# Mutating a minibinder against a DUF2442 domain

The binder covers a surface made mostly of loops, where aromatic and aliphatic side chains lie among polar and charged ones. The target is a DUF2442 domain-containing protein from Prolixibacteraceae, possibly one domain of it, and the binder has 77 residues.

Target sequence: MDTVLSAKNRAKKRKDNSENKVEKKTIKVENARYVDGYKIEIEFNDHSFKTIDFGIFLTNRPHPQYNKYNDTELFKQFKIEDGNLVWGENWDLIFPVIQLYRGNINV

Starting binder: SERRLILRLRLKSGKEVEIEIPMDDKDISRESLREAVKKARELKDETEKYEILLQAIKALANGDEEEAEEYMKELDQ

Predicted starting complex, target first:
Amino acid sequence: MDTVLSAKNRAKKRKDNSENKVEKKTIKVENARYVDGYKIEIEFNDHSFKTIDFGIFLTNRPHPQYNKYNDTELFKQFKIEDGNLVWGENWDLIFPVIQLYRGNINV
Amino acid sequence: SERRLILRLRLKSGKEVEIEIPMDDKDISRESLREAVKKARELKDETEKYEILLQAIKALANGDEEEAEEYMKELDQ
Repeated sequence: MDTVLSAKNRAKKRKDNSENKVEKKTIKVENARYVDGYKIEIEFNDHSFKTIDFGIFLTNRPHPQYNKYNDTELFKQFKIEDGNLVWGENWDLIFPVIQLYRGNINV
Repeated sequence: SERRLILRLRLKSGKEVEIEIPMDDKDISRESLREAVKKARELKDETEKYEILLQAIKALANGDEEEAEEYMKELDQ
């Protein structure tokens, strides 16, 4: 096995500041609806909506890990898992939620 | 200002491995997220803590570094 995998706690312990954590709301994907082509309308947990055209991303950033999603029948099989929009059992395609929220996925 | 998070876990073989995840402050790039998922999948059958690893990555995808750190502590036990 040539791959190195580990989890490491950063040396800094966070101060016990649980009230701040409770007051912060992480933006999560709540719902997603296929529109047409490569467009998906996404609802976030703050009830905002964004329609994103993933076709632009697939054209500009090809990669063997997710190129199969150029096939729209596979593309339509996205899922929502724990607040994330994902494709494939192995998460072959996934975006940081903040990029979906801002509509800035081509970076 | 770029920094790295290190996910460390012990494989069934007893070997310790690390995944380095580049971060821009609290943000993970899509490329770093894709690579982290790929590396995690390569070790699916090599560790008993695969689900904890995925939870850490999922928390980073949500931008919840505090939650990710809780899973990272569990991984490093």

Every structure here, and every gain, loss or tie, is a computational estimate rather than a measurement. Each step mutates the binder and is compared with the incumbent, the best design so far.

## 1. R34F

Arg34, in the binder's first helix, hydrogen-bonds to target His63 and Gln65 and rests against both and Tyr66. With R34F, computed binding goes up, and the variant becomes the incumbent. Phenylalanine covers the same residues without the hydrogen bonds, suggesting that this patch suits a nonpolar ring. The pose also shifts, adding hydrogen bonds from binder Arg41 and Lys44 to target Asn90 and a salt bridge from binder Lys58 to target Glu81.

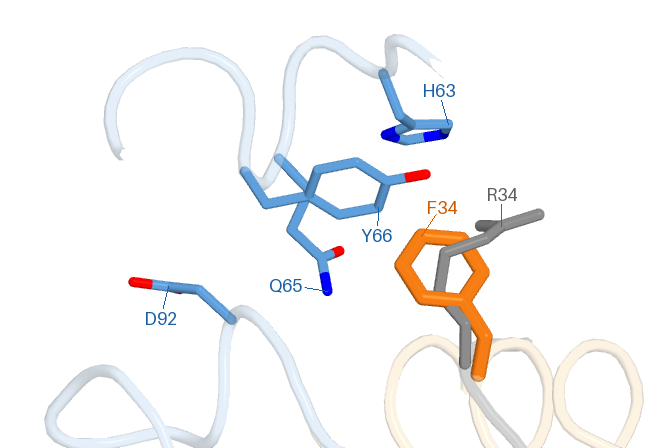
R34F beside target His63, Gln65 and Tyr66, with the old side chain gray, the new one orange and target residues blue. Throughout, dashed lines are the polar contacts of just the one model drawn; the description keeps to bonds found in a majority of the models.

## 2. L33I, K58M, N62Y

Binder Leu33 lies on target Ile94, Phe95 and Pro96. In the second helix, Lys58 pairs with target Glu81 and Asp82, and Asn62 hydrogen-bonds to target Asp82 and Asn84. Replacing all three brings a large predicted loss. The binder docks differently: Ile33 has no steady contact, Met58 occupies Leu33's former patch, and Tyr62 meets target Pro96 and Gln99. No single mutation can be blamed.

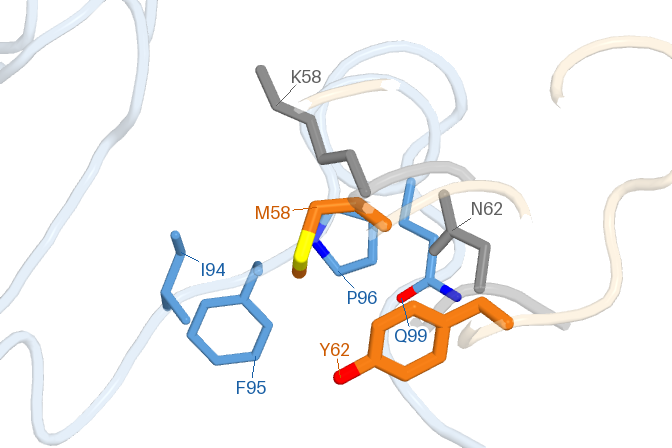
N62Y and K58M near target Ile94, Phe95, Pro96 and Gln99, with the old binder overlaid on the new pose.

## 3. D27W

Asp27, in a binder loop, only grazes target Ile98. The D27W variant ranks lower. Tryptophan does settle against Ile98, but binder Asn62 loses contact with target Lys28. The added nonpolar contact may not repay removing a charge from this loop.

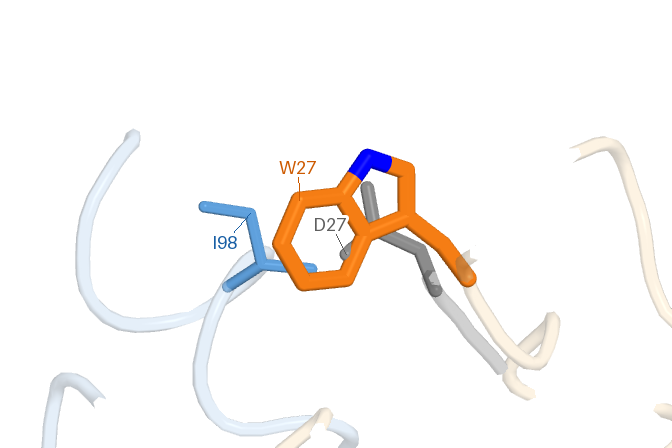
D27W beside target Ile98.

## 4. D27E, R41E, A61L

Besides Asp27, this step changes binder Arg41, which forms a salt bridge with target Asp92 and contacts Gln65 and Asn90, and binder Ala61, whose backbone bonds to that of target Val97. Computed binding goes down sharply, and no reliable pose emerges. Charge reversal near Asp92 and crowding by Leu61 are both plausible causes.

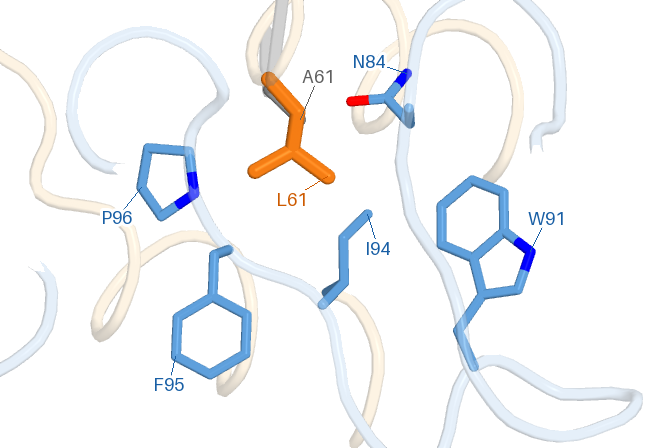
A61L near target Asn84, Trp91 and Ile94, with the variant placed on the earlier pose.

## 5. R30P, L33Y, A61M

Binder Arg30 rests on target Phe57, Phe95 and Pro96, Leu33 shares the last two, and Ala61 makes the backbone link to target Val97. The triple mutant ranks far lower and cannot be placed with confidence. Proline may disturb the first helix, while tyrosine and methionine may be too bulky for their sites.

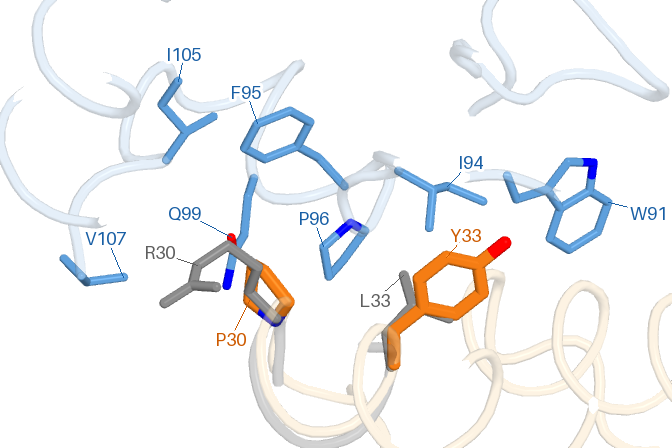
R30P and L33Y near target Ile94, Phe95 and Pro96, with the variant placed on the earlier pose.

## 6. R41M

R41M alone replaces the binder arginine that reaches target Gln65, Asn90 and Asp92. The result is a predicted loss. The pose shifts, and methionine retains only the packing against Asn90. Its similar length apparently cannot substitute for the salt bridge and the hydrogen bond to Asn90's backbone.

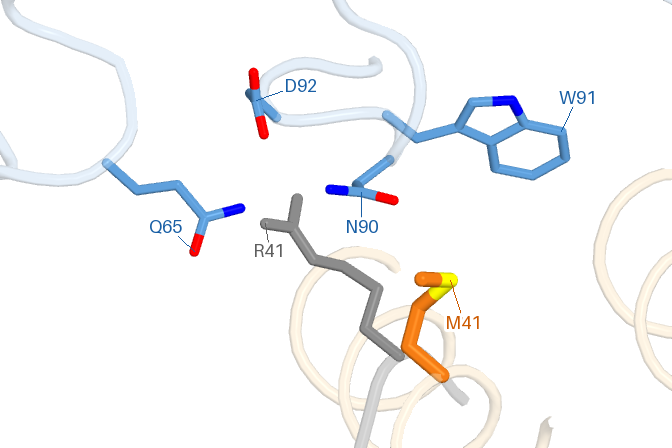
R41M beside target Gln65, Asn90 and Asp92.

## 7. F34Y

F34Y adds a hydroxyl to the binder ring that covers target His63, Gln65 and Tyr66. Computed binding goes down steeply. Tyrosine keeps that packing and even hydrogen-bonds to His63 and Gln65, so the contacts do not explain the loss. Stripping water from the hydroxyl may cost more than those bonds return.

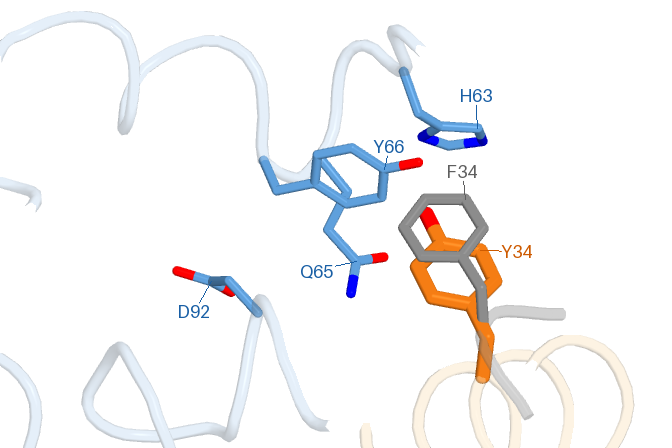
F34Y beside target His63, Gln65 and Tyr66.

## 8. R30F

Binder Arg30 lies on nonpolar target Phe57, Phe95 and Pro96, close to the like charge of target Arg61. R30F ranks higher and is carried forward. In a shifted pose, phenylalanine keeps the nonpolar contacts and adds target Leu93. Better hydrophobic packing and relief of repulsion probably both contribute.

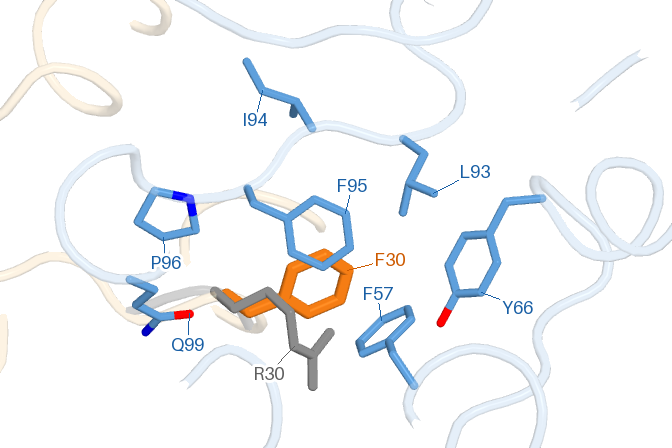
R30F among target Phe57, Leu93, Phe95 and Pro96.

## 9. D27E, K38M, N62I

Binder Asp27 now pairs with target Arg102, Lys38 brushes target His63 and Gln65, and Asn62 touches target Lys28 while hydrogen-bonding to Gly83 and Asn84. Together the mutations yield a predicted gain and a new incumbent. Glu27 preserves the salt bridge, Met38 leans on His63, and Ile62 fits against target Thr26, Lys28, Gly83 and Val97. Broader nonpolar contact may be responsible, though no mutation is isolated.

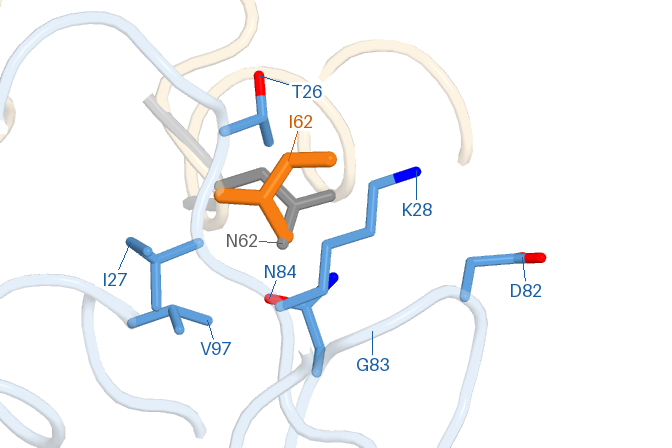
N62I among target Thr26, Lys28, Gly83 and Val97.

## 10. K58S

Binder Lys58 forms salt bridges with target Glu81 and Asp82, lies against Trp91, and bonds to Asn84 through its backbone. K58S ranks far lower, with no dependable pose. Serine removes the charge, puts a hydroxyl near Trp91 and favors helices less than lysine does. Any of these could contribute.

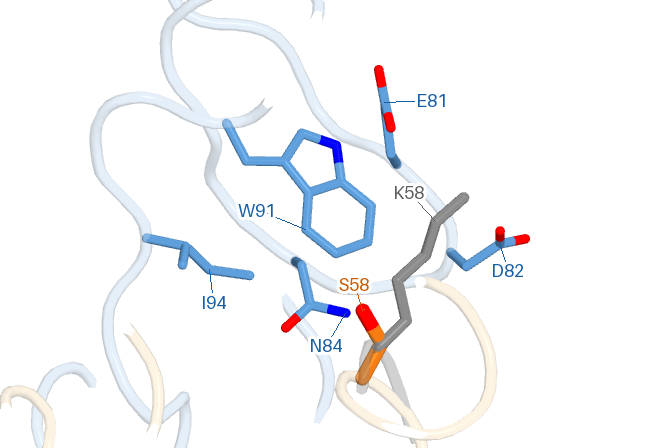
K58S near target Glu81, Asp82, Asn84 and Trp91, with the variant placed on the earlier pose.

## 11. F34W, L54I, A61L

Binder Phe34 covers the target's His63 patch, Leu54 touches target Trp91, and Ala61 bonds to the backbone of target Val97. The combination gives a large predicted loss. All these contacts survive, and Leu61 adds target Asn84, Ile94 and Pro96. However, binder Phe30 leaves target Pro96 and binder Ile62 leaves Val97, so added bulk may be displacing neighbors.

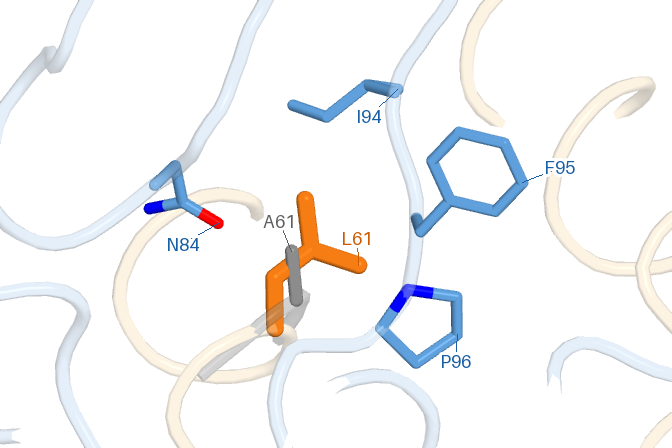
A61L beside target Asn84, Ile94, Phe95 and Pro96.

## 12. R41I

R41I puts a short, branched side chain where binder Arg41 engages target Gln65, Asn90 and Asp92. Computed binding goes down heavily, and the pose becomes uncertain. Like methionine, isoleucine cannot make arginine's polar bonds, and its shorter reach may explain the larger loss.

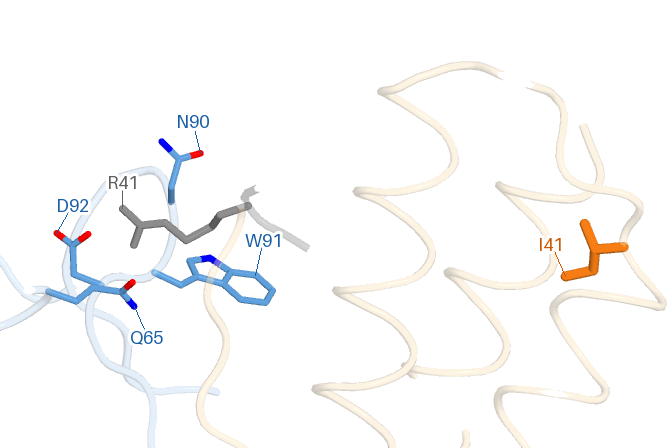
R41I near target Gln65, Asn90 and Asp92, with the variant placed on the earlier pose.

## 13. F30N, E31Q, D64N

Binder Phe30 fills the nonpolar site around target Phe95, Glu31 pairs with target Arg61, and Asp64 just reaches target Thr26. Changing all three to amides ranks lower. Asn30 instead hydrogen-bonds to target Gln99 and the backbone of Ile105, Gln31 has no lasting partner, and Asn64 still skims Thr26. The lost ring packing and salt bridge are the likeliest costs.

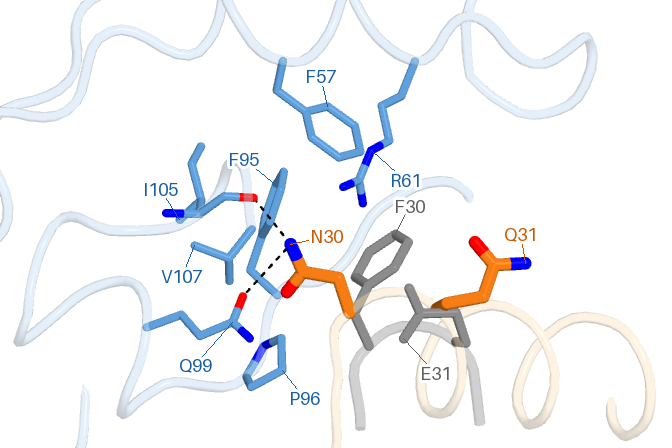
F30N and E31Q near target Phe57, Arg61, Phe95, Gln99 and Ile105.

## 14. I21V, Q55K, K58A

Binder Ile21 sits in a strand without steady target contact, Gln55 grazes target Asp82, and Lys58 pairs with both Glu81 and Asp82. Computed binding goes up, and all three mutations are kept. Lys55 takes over the Asp82 salt bridge, while Ala58 retains the contact with target Trp91 and the backbone bond to Asn84. Val21 stays off the interface, and binder Lys44 gains a salt bridge with target Glu89. Lysine is therefore dispensable at 58 here, perhaps because the charge moves one helical turn away and alanine supports the helix.

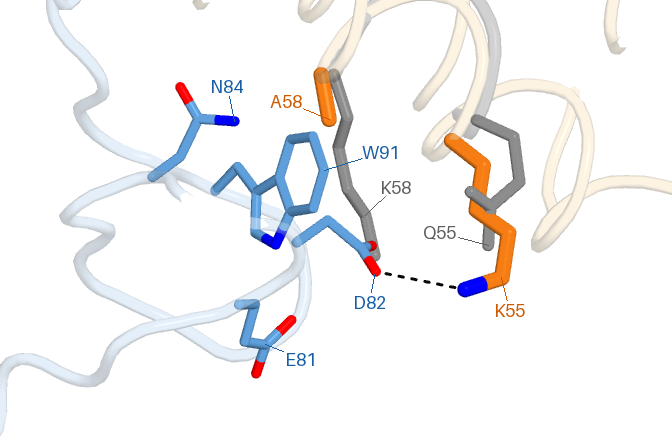
K58A and Q55K beside target Glu81, Asp82, Asn84 and Trp91.

## 15. E46K

E46K reverses the charge of a residue in the binder's first helix that has no steady target contact. The variant ranks about level, so the incumbent stays. Lysine finds no partner either, which probably explains the tie.

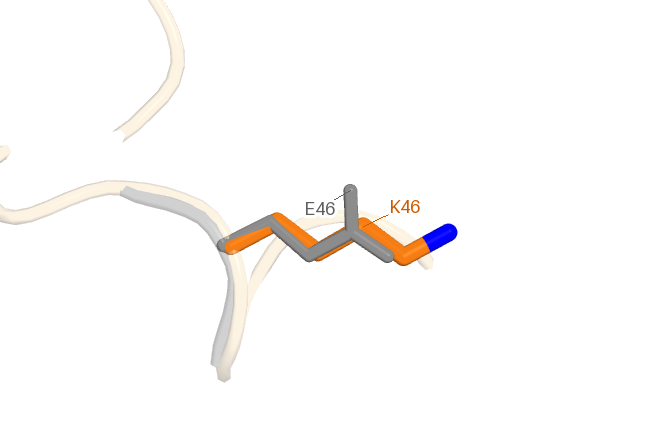
E46K, with the old binder overlaid on the new pose and no target residue close enough to draw.

## 16. L54M, A58G, E70K

Binder Leu54 and Ala58 both touch target Trp91, while Glu70, in the third helix, has no regular partner. Computed binding is essentially unchanged, and the mutations are not kept. Met54 still meets Trp91, Gly58 keeps only the backbone bond to target Asn84, and Lys70 remains free. Glycine's tolerance here suggests that serine's loss in step 10 was not simply a matter of size or helix preference.

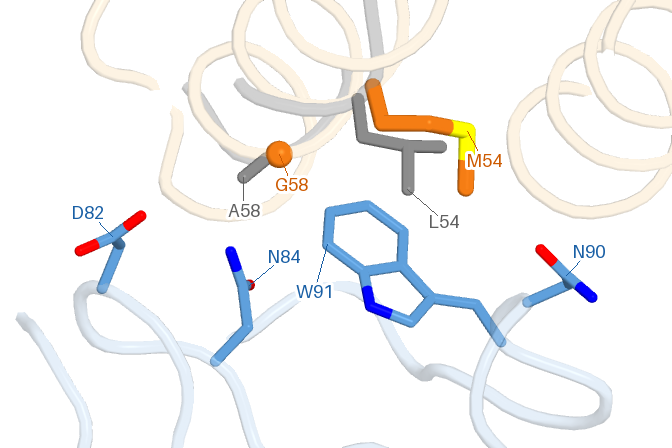
A58G and L54M near target Asp82, Asn84 and Trp91.

## 17. L33I, Y50I, L54Q

Binder Leu33 spans target Ile94, Phe95 and Pro96, Tyr50 hydrogen-bonds to target Asn90, and Leu54 lies against target Trp91. A predicted loss follows. Ile33 reaches only Pro96, Ile50 loses its partner, and Gln54 offers Trp91 a more polar neighbor. The salt bridge between binder Lys44 and target Glu89 also disappears. These small setbacks may add up.

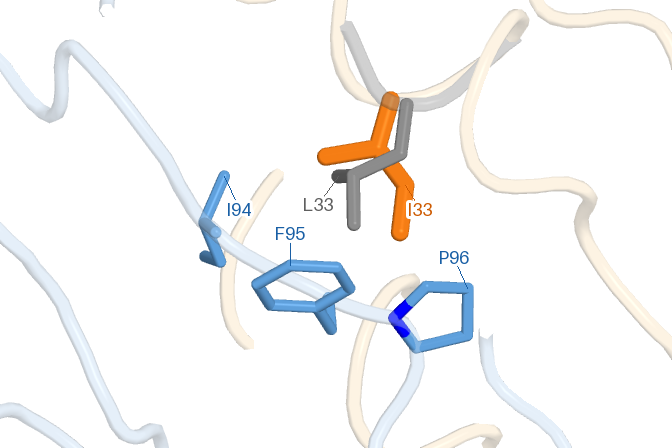
L33I beside target Ile94, Phe95 and Pro96.

## 18. R41Y, I62Y, D64F

Aromatic rings replace binder Arg41, the partner of target Asp92; Ile62, which sits against target Thr26, Lys28 and Val97; and Asp64, which skims Thr26. The variant ranks far lower and has no trustworthy pose. Losing Arg41 could suffice, given steps 6 and 12, though crowding at position 62 may add to it.

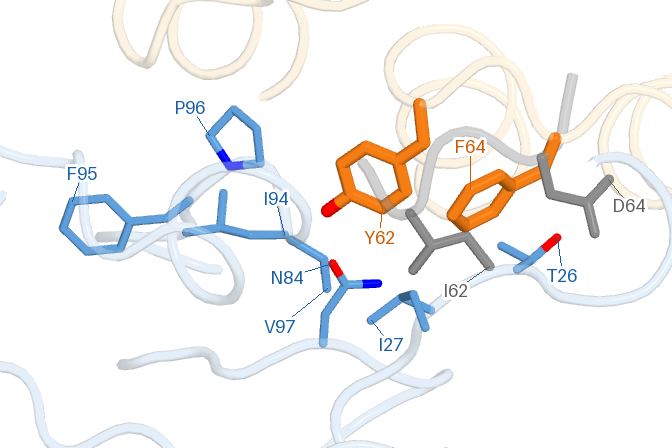
I62Y and D64F near target Thr26, Ile27 and Val97, with the variant placed on the earlier pose.

## The final design

The best design comes from step 14 and carries I21V, D27E, R30F, R34F, K38M, Q55K, K58A and N62I. It ranks far higher than the start, and its interface is predicted with confidence.

Final binder: SERRLILRLRLKSGKEVEIEVPMDDKEISFESLFEAVMKARELKDETEKYEILLKAIAALAIGDEEEAEEYMKELDQ

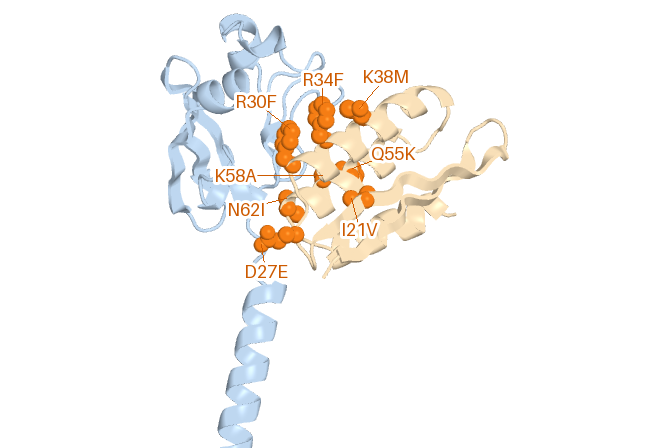
The final complex, with the target pale blue, the binder pale orange and side chains that differ from the start as orange spheres.

## What the target wants

The predictions favor a nonpolar center with matched charges around it. Single mutations give the firmest support to three binder positions: phenylalanine at 30, against target Phe57, Leu93, Phe95 and Pro96; phenylalanine at 34, over target His63, Gln65 and Tyr66; and arginine at 41, reaching target Asn90 and Asp92.

Contacts and combined mutations suggest the rest. Binder Leu33 covers target Ile94 to Pro96, binder Val37, Leu54 and Ala58 surround target Trp91, and binder Ile62 meets target Thr26, Lys28 and Val97. Binder Ala61 provides a backbone bond to Val97, and every variant enlarging it ranks far lower, though always alongside other mutations. Around this center, acidic binder residues at 27 and 31 pair with target Arg102 and Arg61, and lysines at 44 and 55 with target Glu89 and Asp82.

The predictions disfavor tryptophan at binder position 27, tyrosine at 34, serine at 58 and every replacement tried for Arg41. On this surface, an extra hydrogen bond or a larger side chain does not by itself raise computed binding.